Designing a nanobody against cytidine deaminase

A lone tryptophan marks this site on a cytidine deaminase from the PVC group of bacteria. It sits on a strand, close to a second strand and the target's N-terminal helix.

Target sequence: MSLERWIELAWEVREHAYAPYSQFRVGAVLVGSQGQCFQGCNVENLSFGLTNCAERVALGSAVAAGVREICQVVVVADTEIPISPCGACRQVLAEFGNPEVWLVNRHRSEVFRLEDLLPRAREGILDRRGD

Starting nanobody: QVQLQESGGGLVQPGGSLRLSCAASGSTFGISSMGWYRQDPGKGRELVALIMKNGLEVYAGSVKGRFTISRDNAKNTVYLEMSSLKPEDTAVYYCNAEVKTGEDEYEDFWGQGTQVTVSS

A model of the two together, with the target as the first chain:
Amino acid sequence: MSLERWIELAWEVREHAYAPYSQFRVGAVLVGSQGQCFQGCNVENLSFGLTNCAERVALGSAVAAGVREICQVVVVADTEIPISPCGACRQVLAEFGNPEVWLVNRHRSEVFRLEDLLPRAREGILDRRGD
Amino acid sequence: QVQLQESGGGLVQPGGSLRLSCAASGSTFGISSMGWYRQDPGKGRELVALIMKNGLEVYAGSVKGRFTISRDNAKNTVYLEMSSLKPEDTAVYYCNAEVKTGEDEYEDFWGQGTQVTVSS
Repeated sequence: MSLERWIELAWEVREHAYAPYSQFRVGAVLVGSQGQCFQGCNVENLSFGLTNCAERVALGSAVAAGVREICQVVVVADTEIPISPCGACRQVLAEFGNPEVWLVNRHRSEVFRLEDLLPRAREGILDRRGD
Repeated sequence: QVQLQESGGGLVQPGGSLRLSCAASGSTFGISSMGWYRQDPGKGRELVALIMKNGLEVYAGSVKGRFTISRDNAKNTVYLEMSSLKPEDTAVYYCNAEVKTGEDEYEDFWGQGTQVTVSS
């Protein structure tokens, strides 16, 4: 599946972002193991800690559709440098695989494995293999 | 029907530089992106850098700031300028061209690969 199409979908959904306080709009696309695409955009709250990031909105749609493995994540924002998911999004996404994460602005993209952005995310004191 | 000719690999010391080039020939009108992947033995190919038809440059985070991709459209050729090379950059580097064959249909073409070795 082409990165070009995923980026298009991410920019498209970004236009629906609800960000009246910061004016910072983010679009995301998550791709499942069978090529399923899920779009999300941020839903900002005046209490910024209650904001739902684009990646987590897209993840909610993926899980609701029965998808449990995410292979690709595309994040777009109109910034001078490509920006990465916040720490909360990295942690949440780590529950669903080790996807490639494409950080995209209008001019360039960077790609990382999620593990490189948050190493050892699933290794903790409760790691008893009780998944 | 797309043929890729790679050149520029070799042996270099850490901190050194290399320039890879890849020329595309054949049915090149549908090329949507060109770039470079690399592969260690027994592992899959990983993206290093690519440049899309619209000019968007994509880099793996591990090479950001050290590698630069560029394109000469008149020659259907892409270049990878590699600087500040590290031993972990040692791999076979494969040129890739993605060709759009339909609405959401794409086909990948690969070069033969060129060895880059960074050793002290």

Residues are numbered sequentially along each chain, not by an antibody scheme. All structures and outcomes here are model predictions, untested by experiment.

At the start, the binder's Leu47 and Val58 rest against that tryptophan, Trp102. The binder's backbone from Glu57 to Gly61 hydrogen-bonds to the target's strand at Ser109 and Val111, while CDR3 reaches target Ser2 and Glu4. Every edit is to the binder, and each variant is compared with the parent sequence, the best design so far.

What is the predicted binding outcome of Val58Ala with Tyr59Arg? A large reduction, with no reliable placement on the target. In the parent's CDR2, Val58 touches target Trp102 and Ser109, and Tyr59 pairs its backbone with the strand. Shrinking one and charging the other may unsettle this segment, though either edit could be responsible.

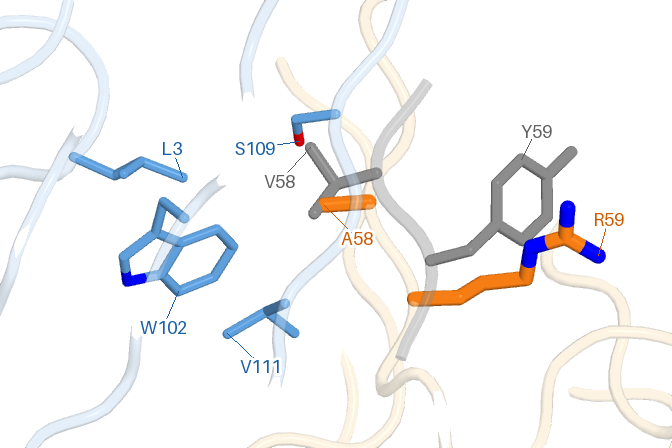
Val58Ala and Tyr59Arg near target Trp102, Ser109 and Val111, with old side chains gray, new ones orange and target residues blue. Throughout, dashed lines are the polar contacts of just the one model drawn; the text follows the consensus of the predictions, so the two can differ.

Would Met52Ile with Leu56Tyr improve, impair or maintain binding? It likely impairs it greatly, and the model cannot settle on a complex. These CDR2 residues originally lie against the target, Met52 at Glu4 and Leu56 at His107 and Arg108. A branched isoleucine or a bulky tyrosine may fit poorly there.

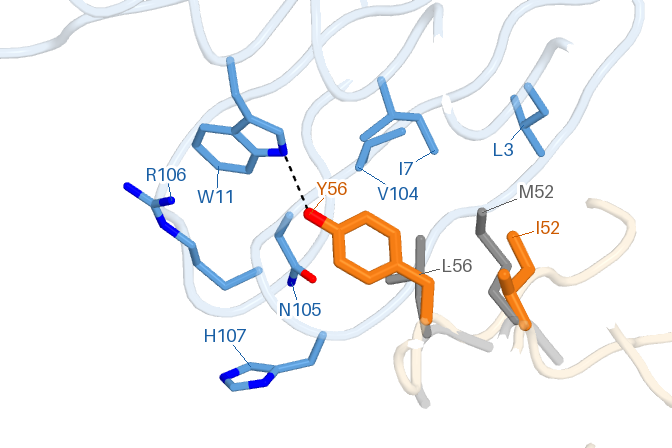
Met52Ile and Leu56Tyr near target Leu3, Ile7 and His107.

Is predicted binding up, down or flat after Glu57Tyr with Tyr59Phe? Far down, again without a dependable pose. Both CDR2 positions bond to the target's strand through backbone atoms that the edits retain, so the contacts do not explain the loss.

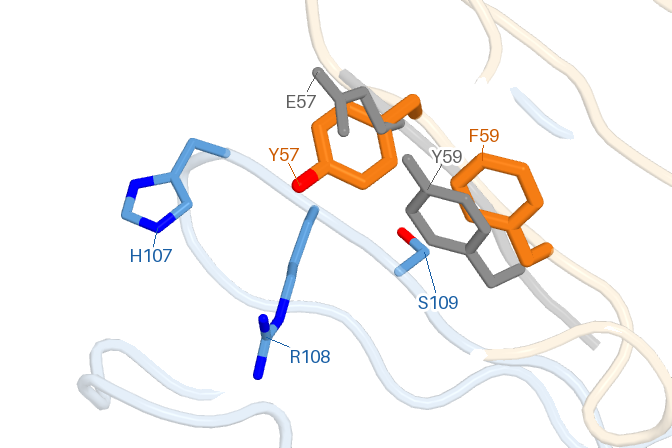
Glu57Tyr and Tyr59Phe beside target His107, Arg108 and Ser109.

Does Lys100Arg make the binder less effective? No, it is predicted to be far more effective. The CDR3 lysine has no stable partner, whereas arginine forms salt bridges with Glu4 and Glu8 on the target's helix, despite the like charge of nearby Arg5. Its broad guanidinium group probably spans the glutamates better. Binder Met52 and Leu56 also gain contact with target Leu3 and Val104, respectively. This variant becomes the parent.

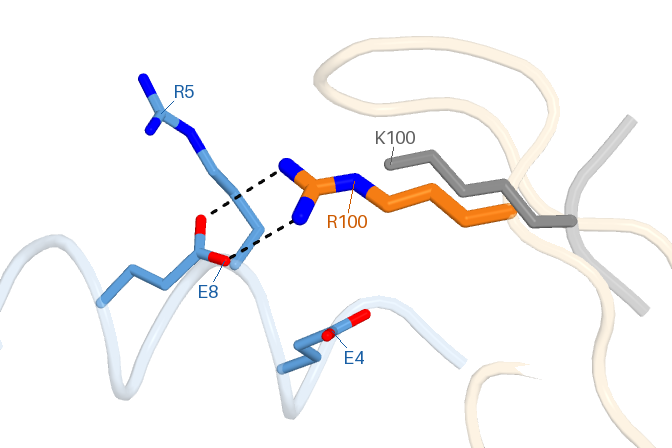
Lys100Arg with target Glu4, Arg5 and Glu8.

True or false: Ser32Asn strengthens binding? False; predicted binding gets much weaker. The CDR1 serine only grazes target Glu4, and asparagine hydrogen-bonds to it. But binder Arg100 loses its salt bridge to Glu4, and Met52 leaves target Leu3. The new bond seems to displace more valuable interactions.

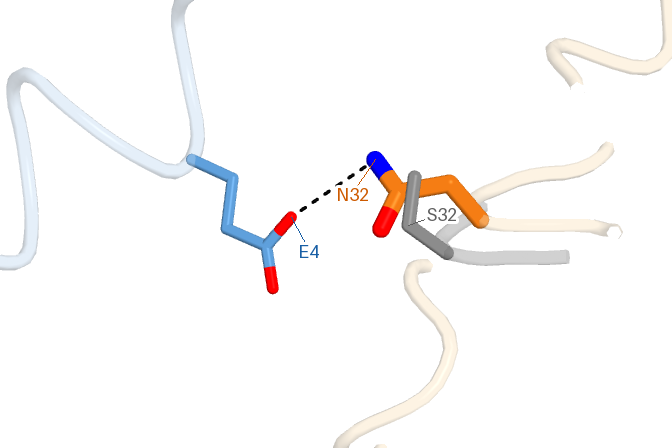
Ser32Asn beside target Glu4.

True or false: relative to the parent sequence, Glu98Arg with Arg100Glu would favor binding? False; it is expected to disfavor binding heavily, and no convincing complex emerges. Swapping these CDR3 charges replaces the residue bonded to target Met1's backbone and puts an acid where arginine engaged target Glu4 and Glu8. Repulsion is a plausible cause.

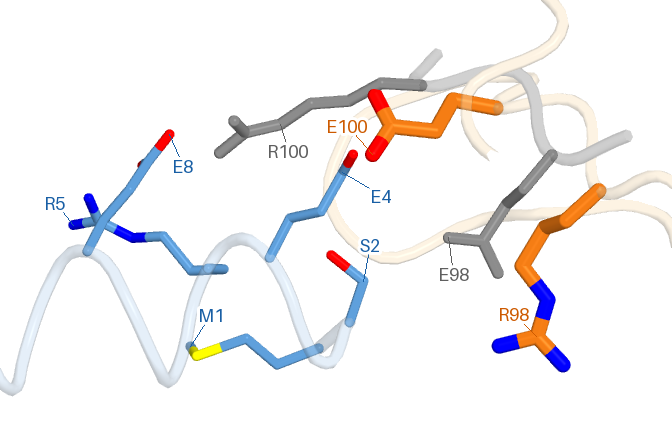
Glu98Arg and Arg100Glu near target Met1, Glu4 and Glu8.

What is the computed outcome of Val58Ser with Glu103Arg? No meaningful shift, so the parent stays. Serine gives up valine's contacts with target Leu3 and Trp102 but hydrogen-bonds to Ser109. In CDR3, Arg103 still touches target Arg5, with a like charge replacing a salt bridge. The edits may offset each other, or both may matter little.

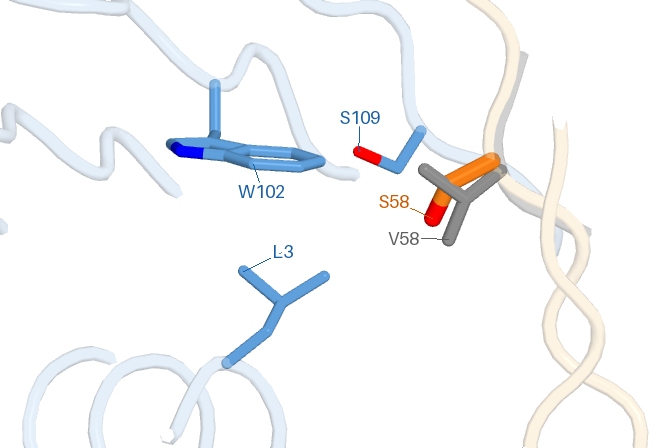
Val58Ser with target Leu3, Trp102 and Ser109.

Would Met52Leu with Glu103Arg improve, impair or maintain binding? It likely impairs it. Leucine keeps methionine's contact with target Glu4 but misses Leu3, and binder Glu57 loses its backbone bond to target His107. Arg103 again sacrifices the salt bridge to Arg5. Leucine's shorter reach is a reasonable suspect, though it is not tested alone.

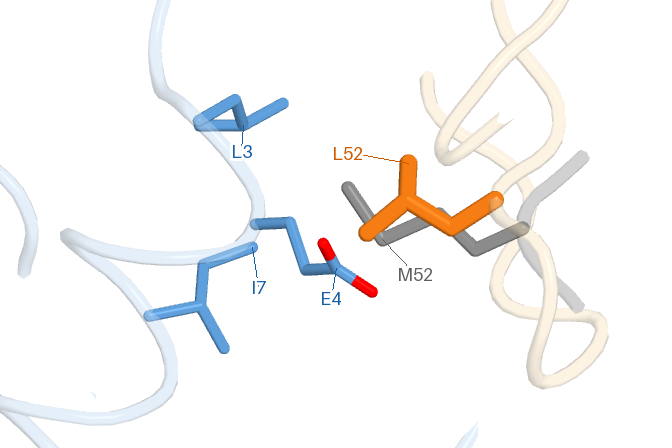
Met52Leu with target Leu3, Glu4 and Ile7.

Is modelled binding up, down or flat after Leu56His with Glu103Arg? Up. Histidine lets go of target Val104, stays against His107 and Arg108, and adds a hydrogen bond to Ser109. That polar contact may explain the gain, since Arg103 still faces the like charge of target Arg5, but the edits are not separated. Both pass into the parent.

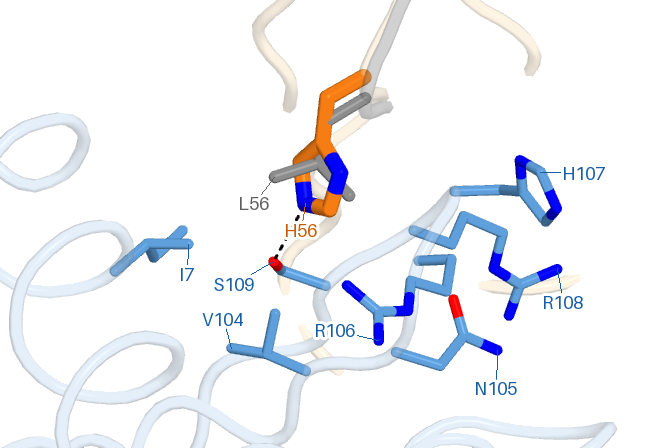
Leu56His with target Val104, His107, Arg108 and Ser109.

Does Tyr59Trp make the binder less effective? Yes, by prediction. The backbone bonds to target Ser109 and Val111 survive, but tyrosine's contact with Arg108 disappears. Binder Leu47 moves from target Trp102 to Val111, and Val58 loses Leu3, suggesting that the larger ring shifts the interface.

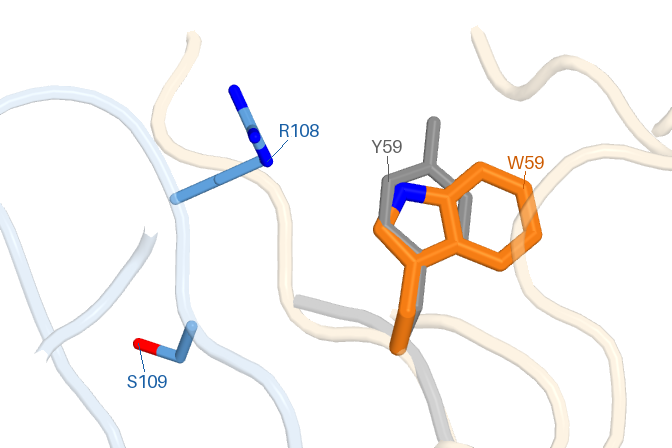
Tyr59Trp beside target Arg108 and Ser109.

True or false: Phe29Ser with Val58Ser strengthens binding? True, predicted binding improves. Position 29 in CDR1 has no lasting target contact before or after. Ser58 again trades hydrophobic contacts for a hydrogen bond to target Ser109, while binder His56 gains target Ile7 and Tyr106 bonds to target Glu4. Val58Ser appeared earlier in a neutral pair, so its value may depend on context, or Phe29Ser may act indirectly. Both edits are carried forward.

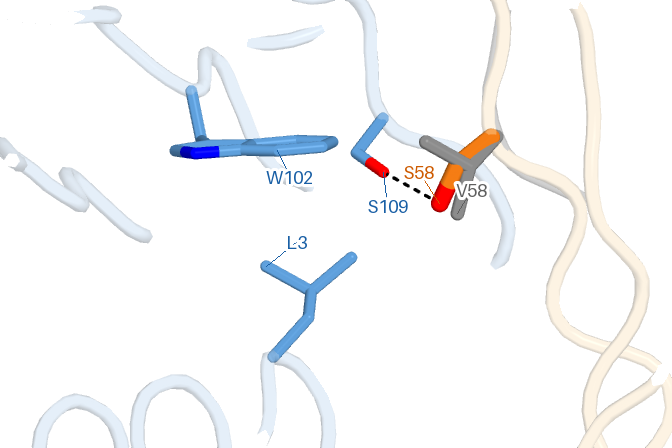
Val58Ser near target Leu3, Trp102 and Ser109.

True or false: relative to the parent sequence, Met52Leu with His56Phe would favor binding? False; the model strongly disfavors it. Phenylalanine lies broadly across the target, adding Val104, but cannot make histidine's hydrogen bonds to Ser109. Leu52 again misses target Leu3. Wider hydrophobic contact apparently fails to repay these losses.

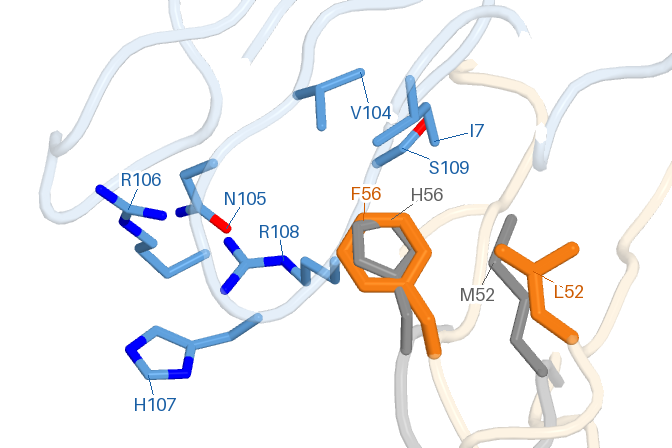
Met52Leu and His56Phe near target Ile7, Val104, His107 and Ser109.

What is the predicted outcome of Leu50Ala with Tyr106Gly? A reduction. Leu50 in CDR2 only brushes target Leu3, but Tyr106 in CDR3 covers Met1, Ser2, Glu4 and Arg5 and hydrogen-bonds to Glu4. Neither replacement keeps a stable contact, and binder Ser58 loses its bond to Ser109. Removing the ring is probably the greater cost.

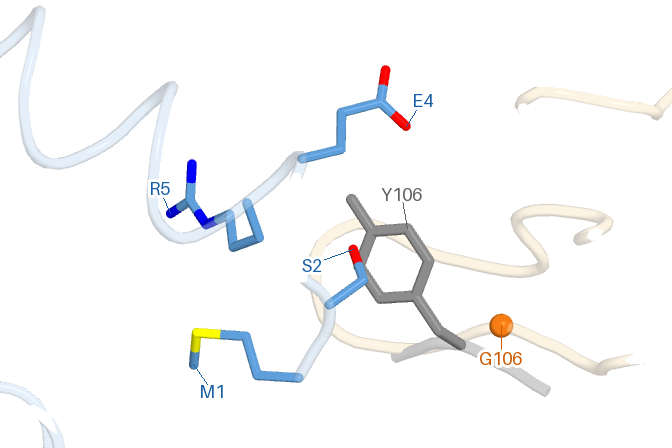
Tyr106Gly with target Met1, Ser2, Glu4 and Arg5.

Would Leu50Gln with Met52Thr improve, impair or maintain binding? It likely impairs it severely. Glutamine, like leucine, hardly meets target Leu3, while threonine loses methionine's hold on Leu3 and Glu4, presumably because it is too short. Binder His56 gains bonds to the target's loop backbone but leaves Ile7, and the bonds from Ser58 and Glu98 to target Ser109 and Ser2 break.

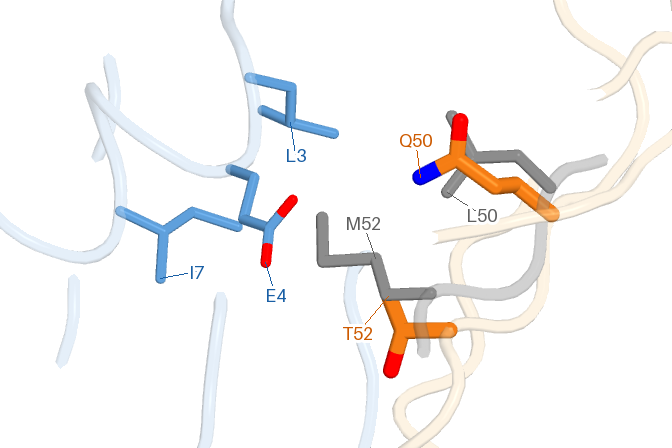
Leu50Gln and Met52Thr near target Leu3, Glu4 and Ile7.

Is computed binding up, down or flat after Glu98Gln with Asp104Lys? Down. In CDR3, Gln98 bonds to target Met1's backbone in place of Ser2. Asp104 touches Met1 and forms a salt bridge with target Arg5, whereas lysine scarcely reaches Arg5. Losing that charge pair may account for the drop.

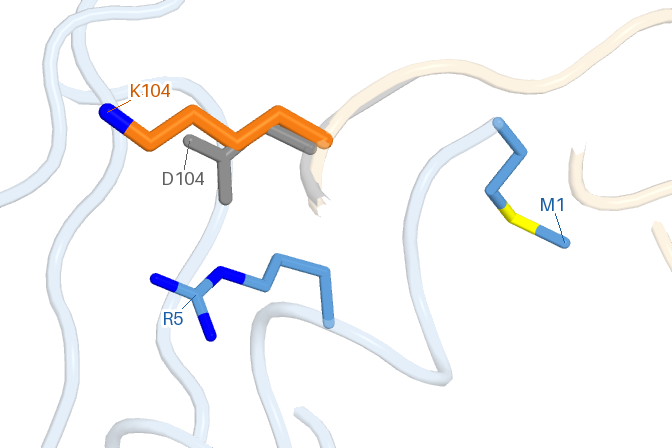
Asp104Lys with target Met1 and Arg5.

Does His56Leu with Ser58Val make the binder less effective? Yes, much less so in the prediction. Restoring these starting residues recovers valine's contact with target Trp102 but removes both side chains' hydrogen bonds to Ser109, along with histidine's contact with Ile7. This supports the value of the polar pair as a unit.

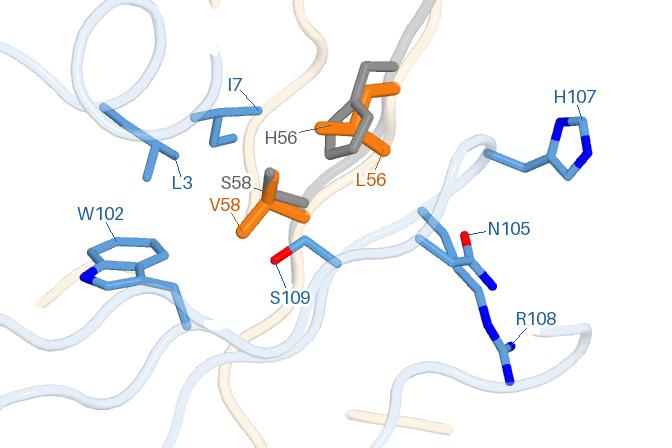
His56Leu and Ser58Val near target Ile7, Trp102 and Ser109.

The best design carries Phe29Ser, Leu56His, Val58Ser, Lys100Arg and Glu103Arg. It is predicted to bind far better than the start, with a confidently modelled interface.

Final nanobody: QVQLQESGGGLVQPGGSLRLSCAASGSTSGISSMGWYRQDPGKGRELVALIMKNGHESYAGSVKGRFTISRDNAKNTVYLEMSSLKPEDTAVYYCNAEVRTGRDEYEDFWGQGTQVTVSS

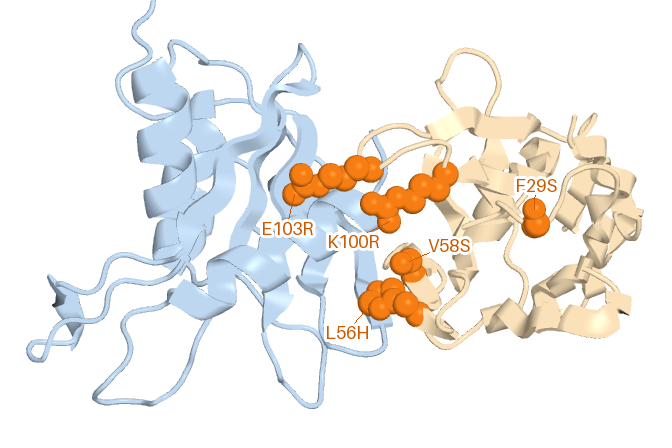
The final complex, with the target pale blue, the binder pale orange and side chains that differ from the start shown as orange spheres.

Along the target's strand, the predictions favor backbone pairing from binder positions 57, 59 and 61, with histidine at 56 and serine at 58 hydrogen-bonding to Ser109. Binder Leu47 covers target Trp102, and Lys64 forms a salt bridge with target Glu110. At the target's N-terminus and helix, they favor arginine at 100 for Glu4 and Glu8, the clearest single gain. Less directly, they support a long, flexible methionine at 52 for Leu3, an acid at 104 for Arg5 and tyrosine at 106 across the chain's first residues.

The predictions disfavor asparagine at 32, which appears to compete for Glu4, and tryptophan at 59. Variants with shorter or branched residues at 52, purely hydrophobic replacements for His56, or reversed charges at 100 or 104 also fare worse, though each includes a second edit that may share the blame.